Side-chain swaps in a minibinder against an HrpB-type RNA helicase

The target is an ATP-dependent, HrpB-type RNA helicase protein from Rhodopirellula maiorica, possibly a single domain of it.

Target sequence: MDIPKLDDAAVQVVLQQLCQSATSLAQLRRAAWLDHFKGVFDYSQLQQVERHAPERITVPSGNTVRVEYVEGKPPAIHVKLQELFGWTDTPRIAGGKVPLQLHLLGPNRRPQQITDDLNSFWKTTYPVVRKELRRRYPKHFWPEDPLTAKATHNGLKPRD

Starting binder sequence: SEEKRIELIFLVKSYKMKIEDAFDEFEEEAAKARKKAKKKGGKKAEAEAEEEVMRLFIELNKKLLHLKRKFMKAAKAAIEEMKALQ

Co-folded model of the target and the binder:
Amino acid sequence: MDIPKLDDAAVQVVLQQLCQSATSLAQLRRAAWLDHFKGVFDYSQLQQVERHAPERITVPSGNTVRVEYVEGKPPAIHVKLQELFGWTDTPRIAGGKVPLQLHLLGPNRRPQQITDDLNSFWKTTYPVVRKELRRRYPKHFWPEDPLTAKATHNGLKPRD
Amino acid sequence: SEEKRIELIFLVKSYKMKIEDAFDEFEEEAAKARKKAKKKGGKKAEAEAEEEVMRLFIELNKKLLHLKRKFMKAAKAAIEEMKALQ
């Protein structure tokens, strides 16, 4: 995919338009995104950005969490561990090509673990971390099997 | 090359979200200034709030220009890297 060349003249036109024509902050916000990049990228390329790089992801708890994009780092979300019960596999973006790095938090949002392989985390790491979480957060629910939150899925009991 | 295209897509998204964050911050601080003035009441308090909002808007524009310059530098480097791999 060929990316058009950026230049200062195109950006200056965008800034002038923002300064001259804005009548509300909603209009300025939309204009800043479109005018900031539209002079450099065509509509098809901007659609690829929106399709392949979501700004938010809905987790099993129903919350919508912001995706963090930082140069030189994998795309990541920061989420409380109990909000992910029931998820088996790591969410992926960019058409399934890139896994999200999961920054797993305790109930008070203190860091616990970082993983890009949620299935492996549930199988190998969660049992160890669960013991400490039960000690530190005794009022919170820490299931022995975090995946069986969907009892309708297979009806398995913890011993099975 | 596919990895570099995905990296560019994420770079663009990163800066889009930074631009939106800058606007969110401006709106929040402007609303605080106007709310404080409305609580105090009077023509002088309202004028002081609008002076603060103008200052905040100038800072927003400076931040947007800074973000543009940083984006253009990073995007140019990424595009040149992609061309060198061809």

All structures and binding outcomes here are computed predictions, with no experimental measurements behind them.

Trial 1. Swapping p.Phe71Tyr and p.Met72Asp together is predicted to strengthen binding. On the binder's second helix, Phe71 lay against target Phe37 and Phe41, whereas Tyr71 meets Trp33, His36 and Phe37. Met72 had no lasting partner, but Asp72 hydrogen-bonds to target His36. Polar groups may suit the edge of this aromatic patch, though neither swap can take sole credit. The pair enters the best design so far.

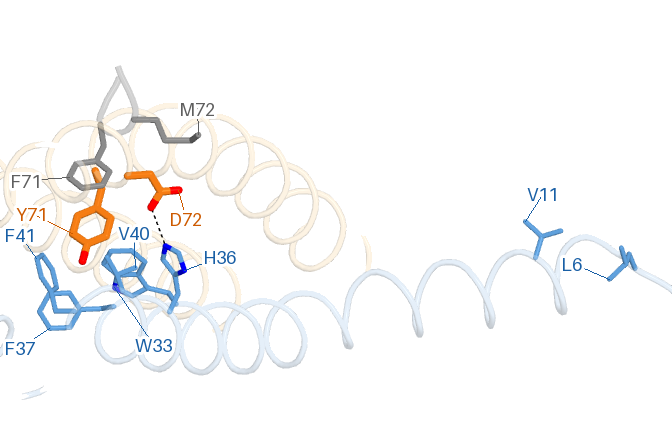
The p.Phe71Tyr and p.Met72Asp swaps near target Trp33, His36, Phe37 and Phe41, with old side chains gray, new ones orange and target residues blue. Each close-up shows one of several predicted models, with close polar atoms joined by dashes; only those that persist from model to model count as bonds in the text.

Trial 2. With p.Leu11Gln, predicted binding is about the same as in the best design so far. Both side chains, on the binder's first helix, touch target Glu71, so this site seems not to require a hydrophobic residue. Leu11 stays.

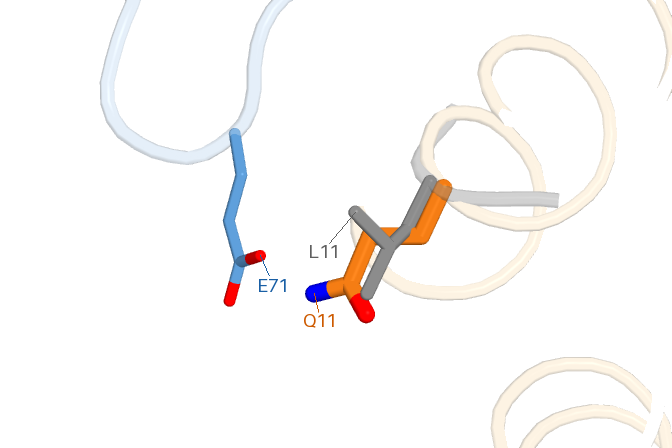
The p.Leu11Gln swap beside target Glu71.

Trial 3. The pair p.Phe57Ala and p.Tyr71Phe is predicted to weaken binding. Binder Phe57 covered target Ala22, Leu25 and Ala26, which the short alanine no longer reaches. Phe71 trades target Trp33 for Val40, and the binder shifts, breaking the salt bridge from its Asp24 to target Arg30. Either swap could be responsible, and both are dropped.

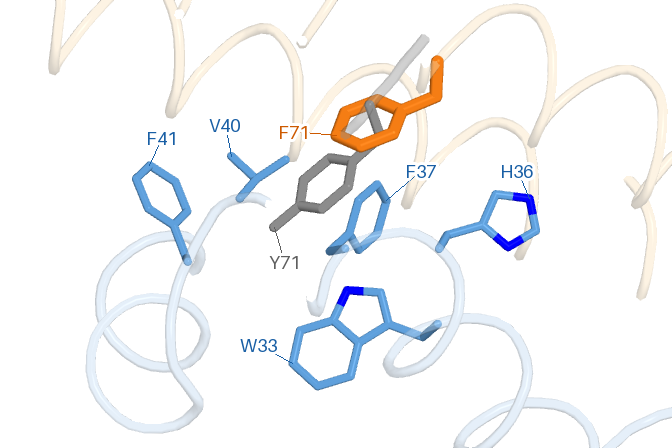
The p.Tyr71Phe swap among target Trp33, His36, Phe37 and Val40.

Trial 4. Combining p.Phe10Tyr with p.Tyr71Arg is expected to weaken binding. Binder Phe10 occupies a largely hydrophobic pocket formed by target Ala53, Tyr69, Pro75, Ile93, Ala94 and Val98. Tyr10 loses Ala94, and its hydroxyl may be costly to bury. Binder Arg71 retains only target Trp33. This trial alone cannot divide the blame, and neither swap is kept.

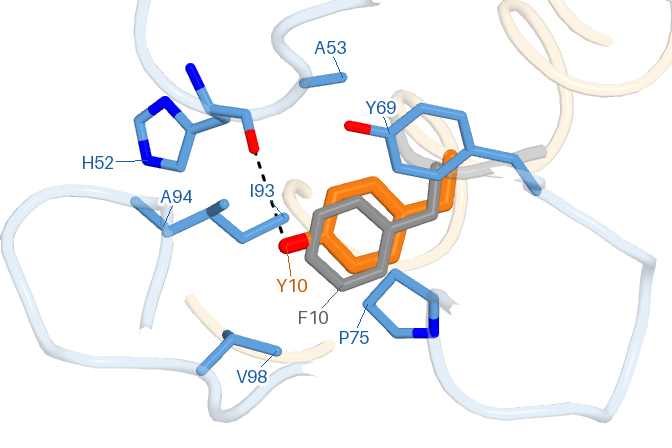
The p.Phe10Tyr swap among target Ala53, Tyr69, Pro75, Ile93, Ala94 and Val98.

Trial 5. The swap p.Ile6Val is predicted to weaken binding. Binder Ile6 rests against target Ala94 and Lys97, while valine, a carbon shorter, only grazes Val98. The extra reach probably matters beside the pocket, so Ile6 remains.

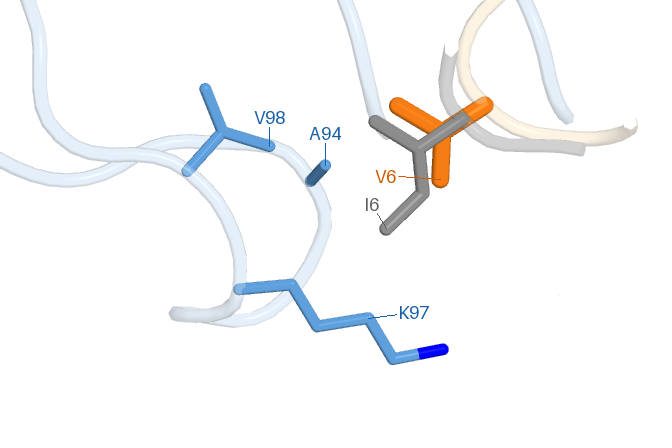
The p.Ile6Val swap near target Ala94, Lys97 and Val98.

Trial 6. For p.Ile79Leu, the prediction is essentially unchanged binding. Late in the binder's second helix, leucine keeps isoleucine's contacts with target Val40 and Phe41 but lets go of Gln45. Either branching pattern appears to cover the hydrophobic surface adequately. Ile79 is retained.

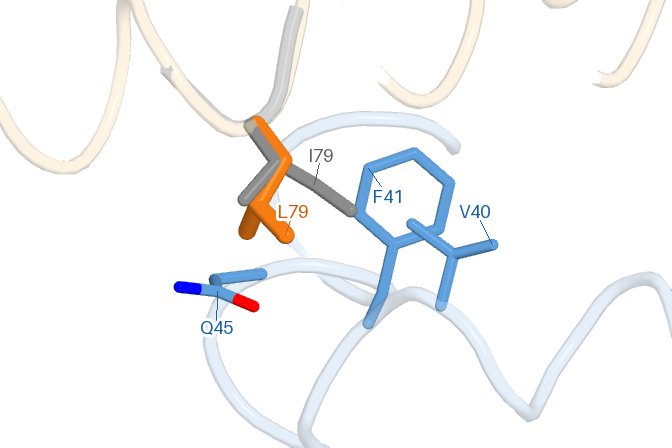
The p.Ile79Leu swap beside target Val40, Phe41 and Gln45.

Trial 7. On its own, p.Tyr71Arg leaves predicted binding about level. Binder Arg71 gives up target Trp33 but lies against Phe37 and hydrogen-bonds to His36, while binder Asp72 loses its bond to that histidine. One polar contact may simply replace another. The result points to p.Phe10Tyr as the likelier liability in trial 4. Tyr71 stays.

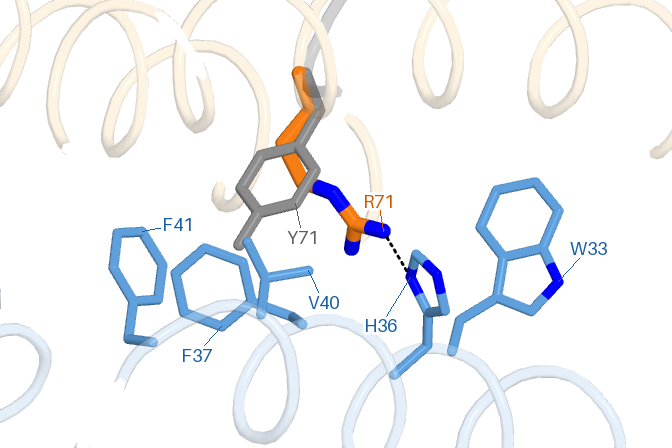
The p.Tyr71Arg swap near target Trp33, His36 and Phe37.

Trial 8. Together, p.Glu27Asn and p.Ala75Ile are predicted to weaken binding. Binder Glu27 formed a salt bridge with target Arg30, which neutral asparagine cannot make. Binder Ala75 touched target Phe41, yet the larger isoleucine finds no stable partner. Lost charge pairing, awkward bulk or both may be at fault, and the pair is discarded.

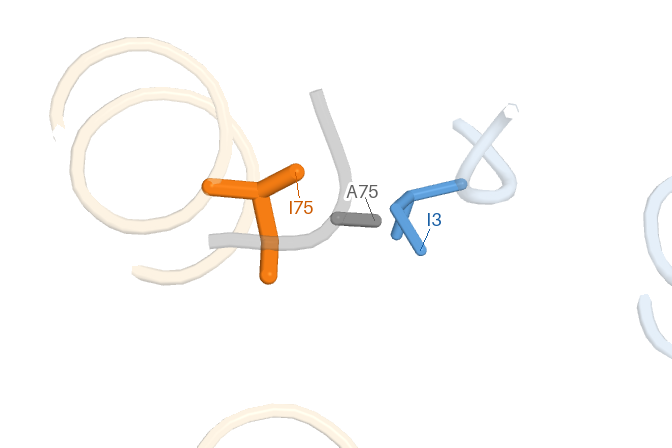
The p.Ala75Ile swap near target Ile3, with the old binder laid onto the new pose.

Trial 9. Introducing p.Met17Leu is expected to weaken binding. From the binder's first helix, methionine spans target Glu55, Arg66 and Tyr69, but leucine misses Arg66. The bond between binder Asp72 and target His36 also disappears. A long, flexible chain probably follows this surface better than a branched one, and Met17 is kept.

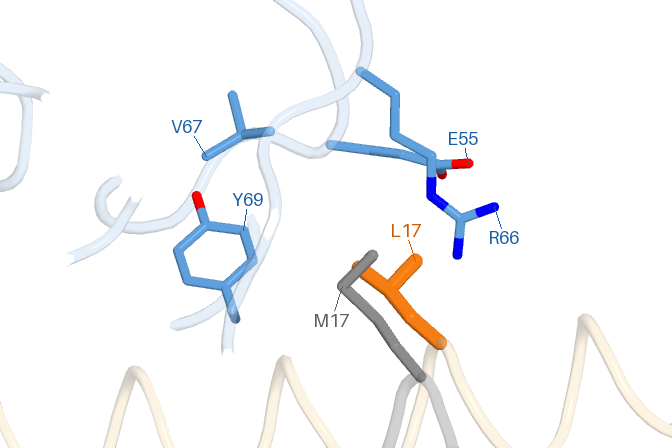
The p.Met17Leu swap near target Glu55, Arg66 and Tyr69.

Trial 10. The swap p.Ser14Met is predicted to strengthen binding. Binder Ser14 touched target Tyr69 and hydrogen-bonded to its backbone. Methionine sacrifices that bond but stretches along the loop over Tyr69, Val70 and Glu71, and the added buried surface presumably outweighs the loss. Met14 joins Tyr71 and Asp72 in the best design so far.

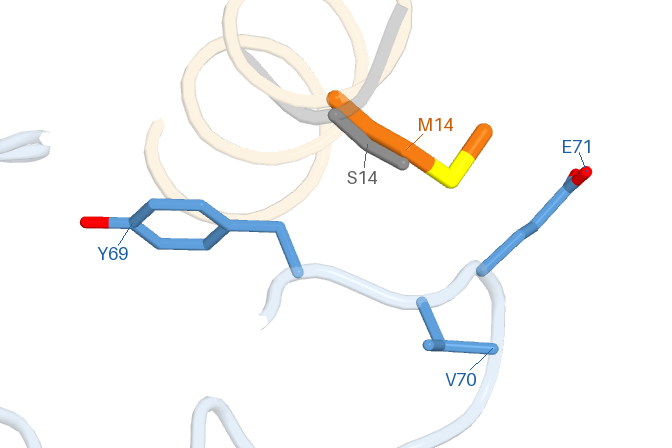
The p.Ser14Met swap beside target Tyr69, Val70 and Glu71.

Trial 11. With p.Ala78Met, little change in binding is predicted. Binder Ala78 had no persistent contact, whereas methionine reaches target Phe41, Gln45 and Val49. However, binder Ile9 loses target Val49 and binder Ile79 loses Val40, so packing may be redistributed more than increased. The swap is not adopted.

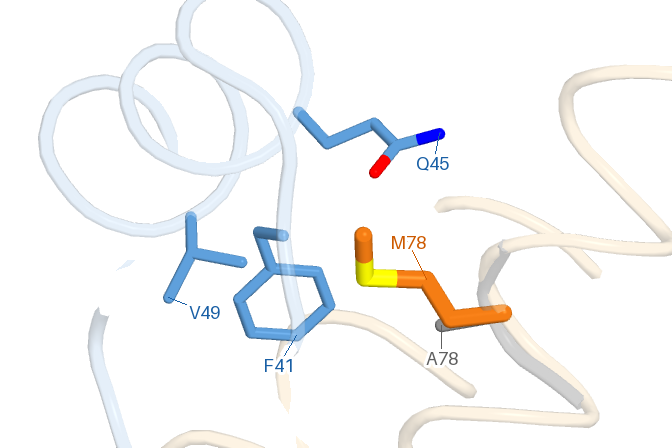
The p.Ala78Met swap near target Phe41, Gln45 and Val49.

Trial 12. Making p.Glu20Met is predicted to weaken binding. Binder Glu20 only brushed target Arg30, while methionine lies against both Arg30 and Leu34. Elsewhere, binder Lys13 loses its salt bridge with target Glu55, and binder Arg5 and Ile9 leave target Gln48. These losses may outweigh the local gain. Glu20 remains.

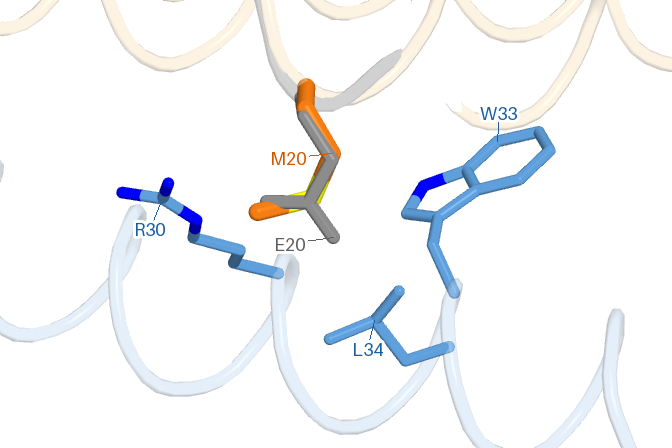
The p.Glu20Met swap near target Arg30 and Leu34.

Trial 13. Predicted binding holds roughly steady with p.Lys16Tyr. Binder Lys16 touched target Phe37 and formed a salt bridge with Glu55. Tyrosine touches both and adds Leu34, apparently compensating for the lost charge pair with packing. The best design so far keeps Lys16.

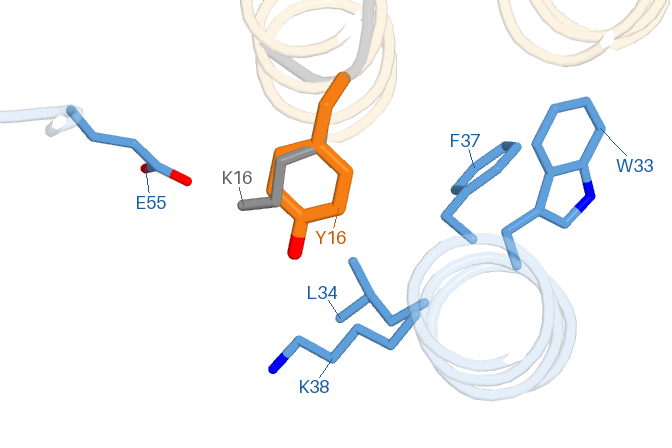
The p.Lys16Tyr swap among target Leu34, Phe37 and Glu55.

Trial 14. The swap p.Glu50Met makes no clear difference to predicted binding. On the binder's second helix, glutamate touched target Cys19, and methionine extends this to Leu15 and Gln16. The contacts do not explain why the wider coverage brings no gain. Glu50 stays.

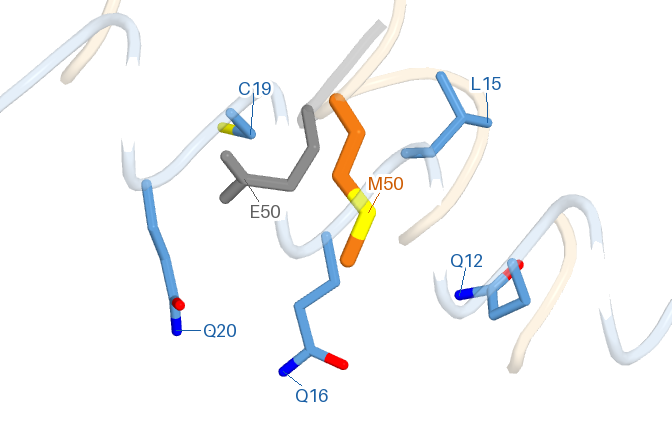
The p.Glu50Met swap near target Leu15, Gln16 and Cys19.

Trial 15. Pairing p.Phe10Val with p.Phe23Asn is predicted to weaken binding greatly. Binder Val10 retains only target Tyr69 from the pocket that phenylalanine filled. Binder Phe23 lay across target Arg29, Arg30 and Trp33, but asparagine keeps just Arg30. Removing both rings probably strips away substantial packing, although their separate shares are unknown. Both phenylalanines are retained.

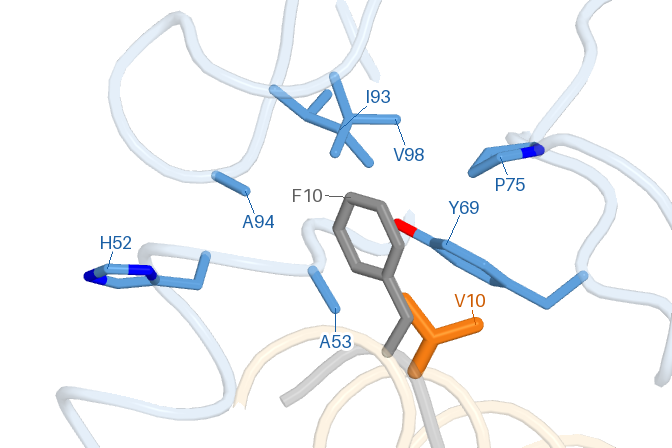
The p.Phe10Val swap among target Ala53, Tyr69, Pro75, Ile93, Ala94 and Val98.

Trial 16. After p.Ile19Trp, binding is expected to be much the same. Binder Ile19 touched target Trp33, and tryptophan adds Leu34, while binder Lys68 loses target His36. The site seems to accommodate a large ring without rewarding it, and the swap is set aside.

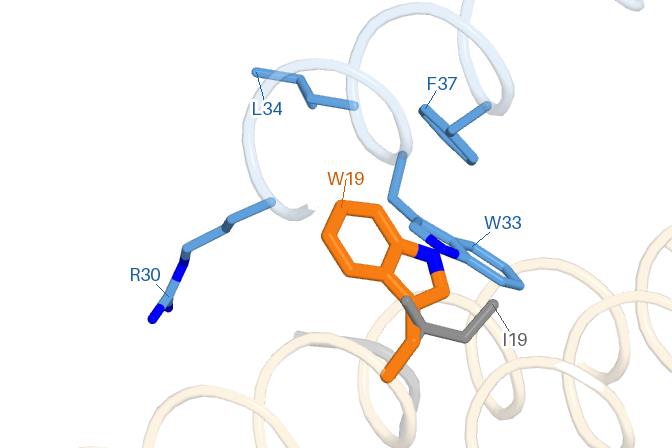
The p.Ile19Trp swap beside target Trp33 and Leu34.

Trial 17. Alone, p.Tyr71Phe is predicted to weaken binding. In the best design so far, binder Tyr71 hydrogen-bonds to the backbone of target Phe37. Phenylalanine still touches His36 and Phe37 and adds Val40, but that bond is gone. The binder shifts, and its Lys13 loses the salt bridge with target Glu55. Since arginine was tolerated in trial 7, a hydrogen-bonding side chain here may help hold the binder in place. Tyr71 stays.

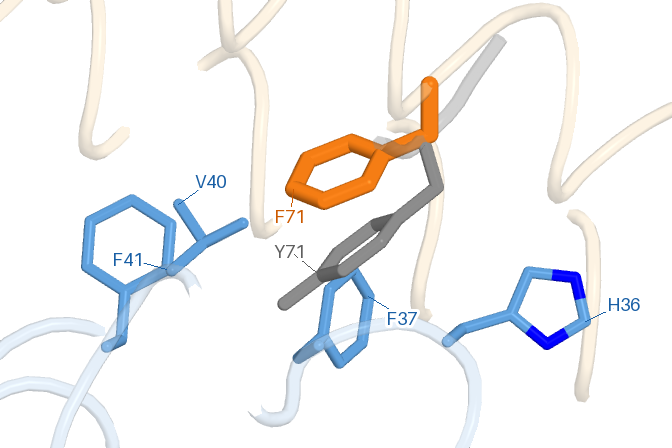
The p.Tyr71Phe swap near target His36, Phe37 and Val40, with the old binder laid onto the new pose.

The best design overall is that of trial 10, carrying p.Ser14Met, p.Phe71Tyr and p.Met72Asp. It is predicted to bind far more strongly than the starting binder, and its interface is modelled with confidence.

Final binder sequence: SEEKRIELIFLVKMYKMKIEDAFDEFEEEAAKARKKAKKKGGKKAEAEAEEEVMRLFIELNKKLLHLKRKYDKAAKAAIEEMKALQ

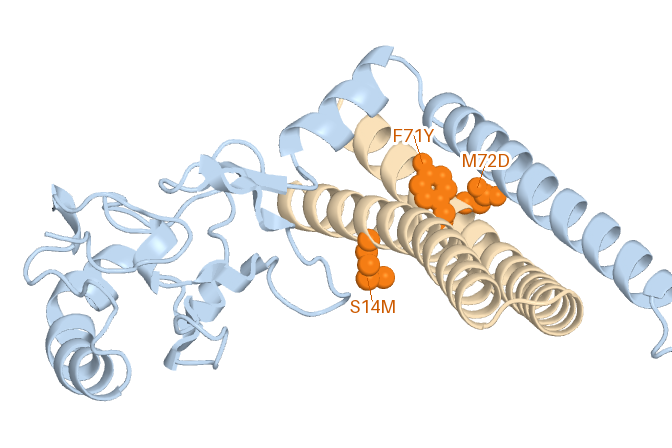
The whole final complex, with the target pale blue, the binder pale orange and side chains that differ from the start shown as orange spheres.

The predictions favor a binder whose first helix fills the target's hydrophobic pocket with Phe10, supports it with Ile6, and lays long, flexible Met14 and Met17 around target Tyr69. On the second helix, they favor a hydrogen-bonding residue at position 71, with tyrosine retained and arginine comparable, alongside Asp72 near target His36. Binder Phe23 and Phe57 supply further aromatic packing, Glu27 pairs with target Arg30, and Ala75 fits against target Phe41, although these were changed only in combination with other swaps.

The models argue against shortening binder Ile6, putting leucine at 17, methionine at 20 or phenylalanine at 71, and probably against shrinking Phe10 or giving it a hydroxyl. Binder positions 11, 16, 19, 50, 78 and 79 tolerate the swaps tried without a predicted gain. Added bulk appears most useful where, as at position 14, it covers fresh target surface while leaving the rest of the interface intact.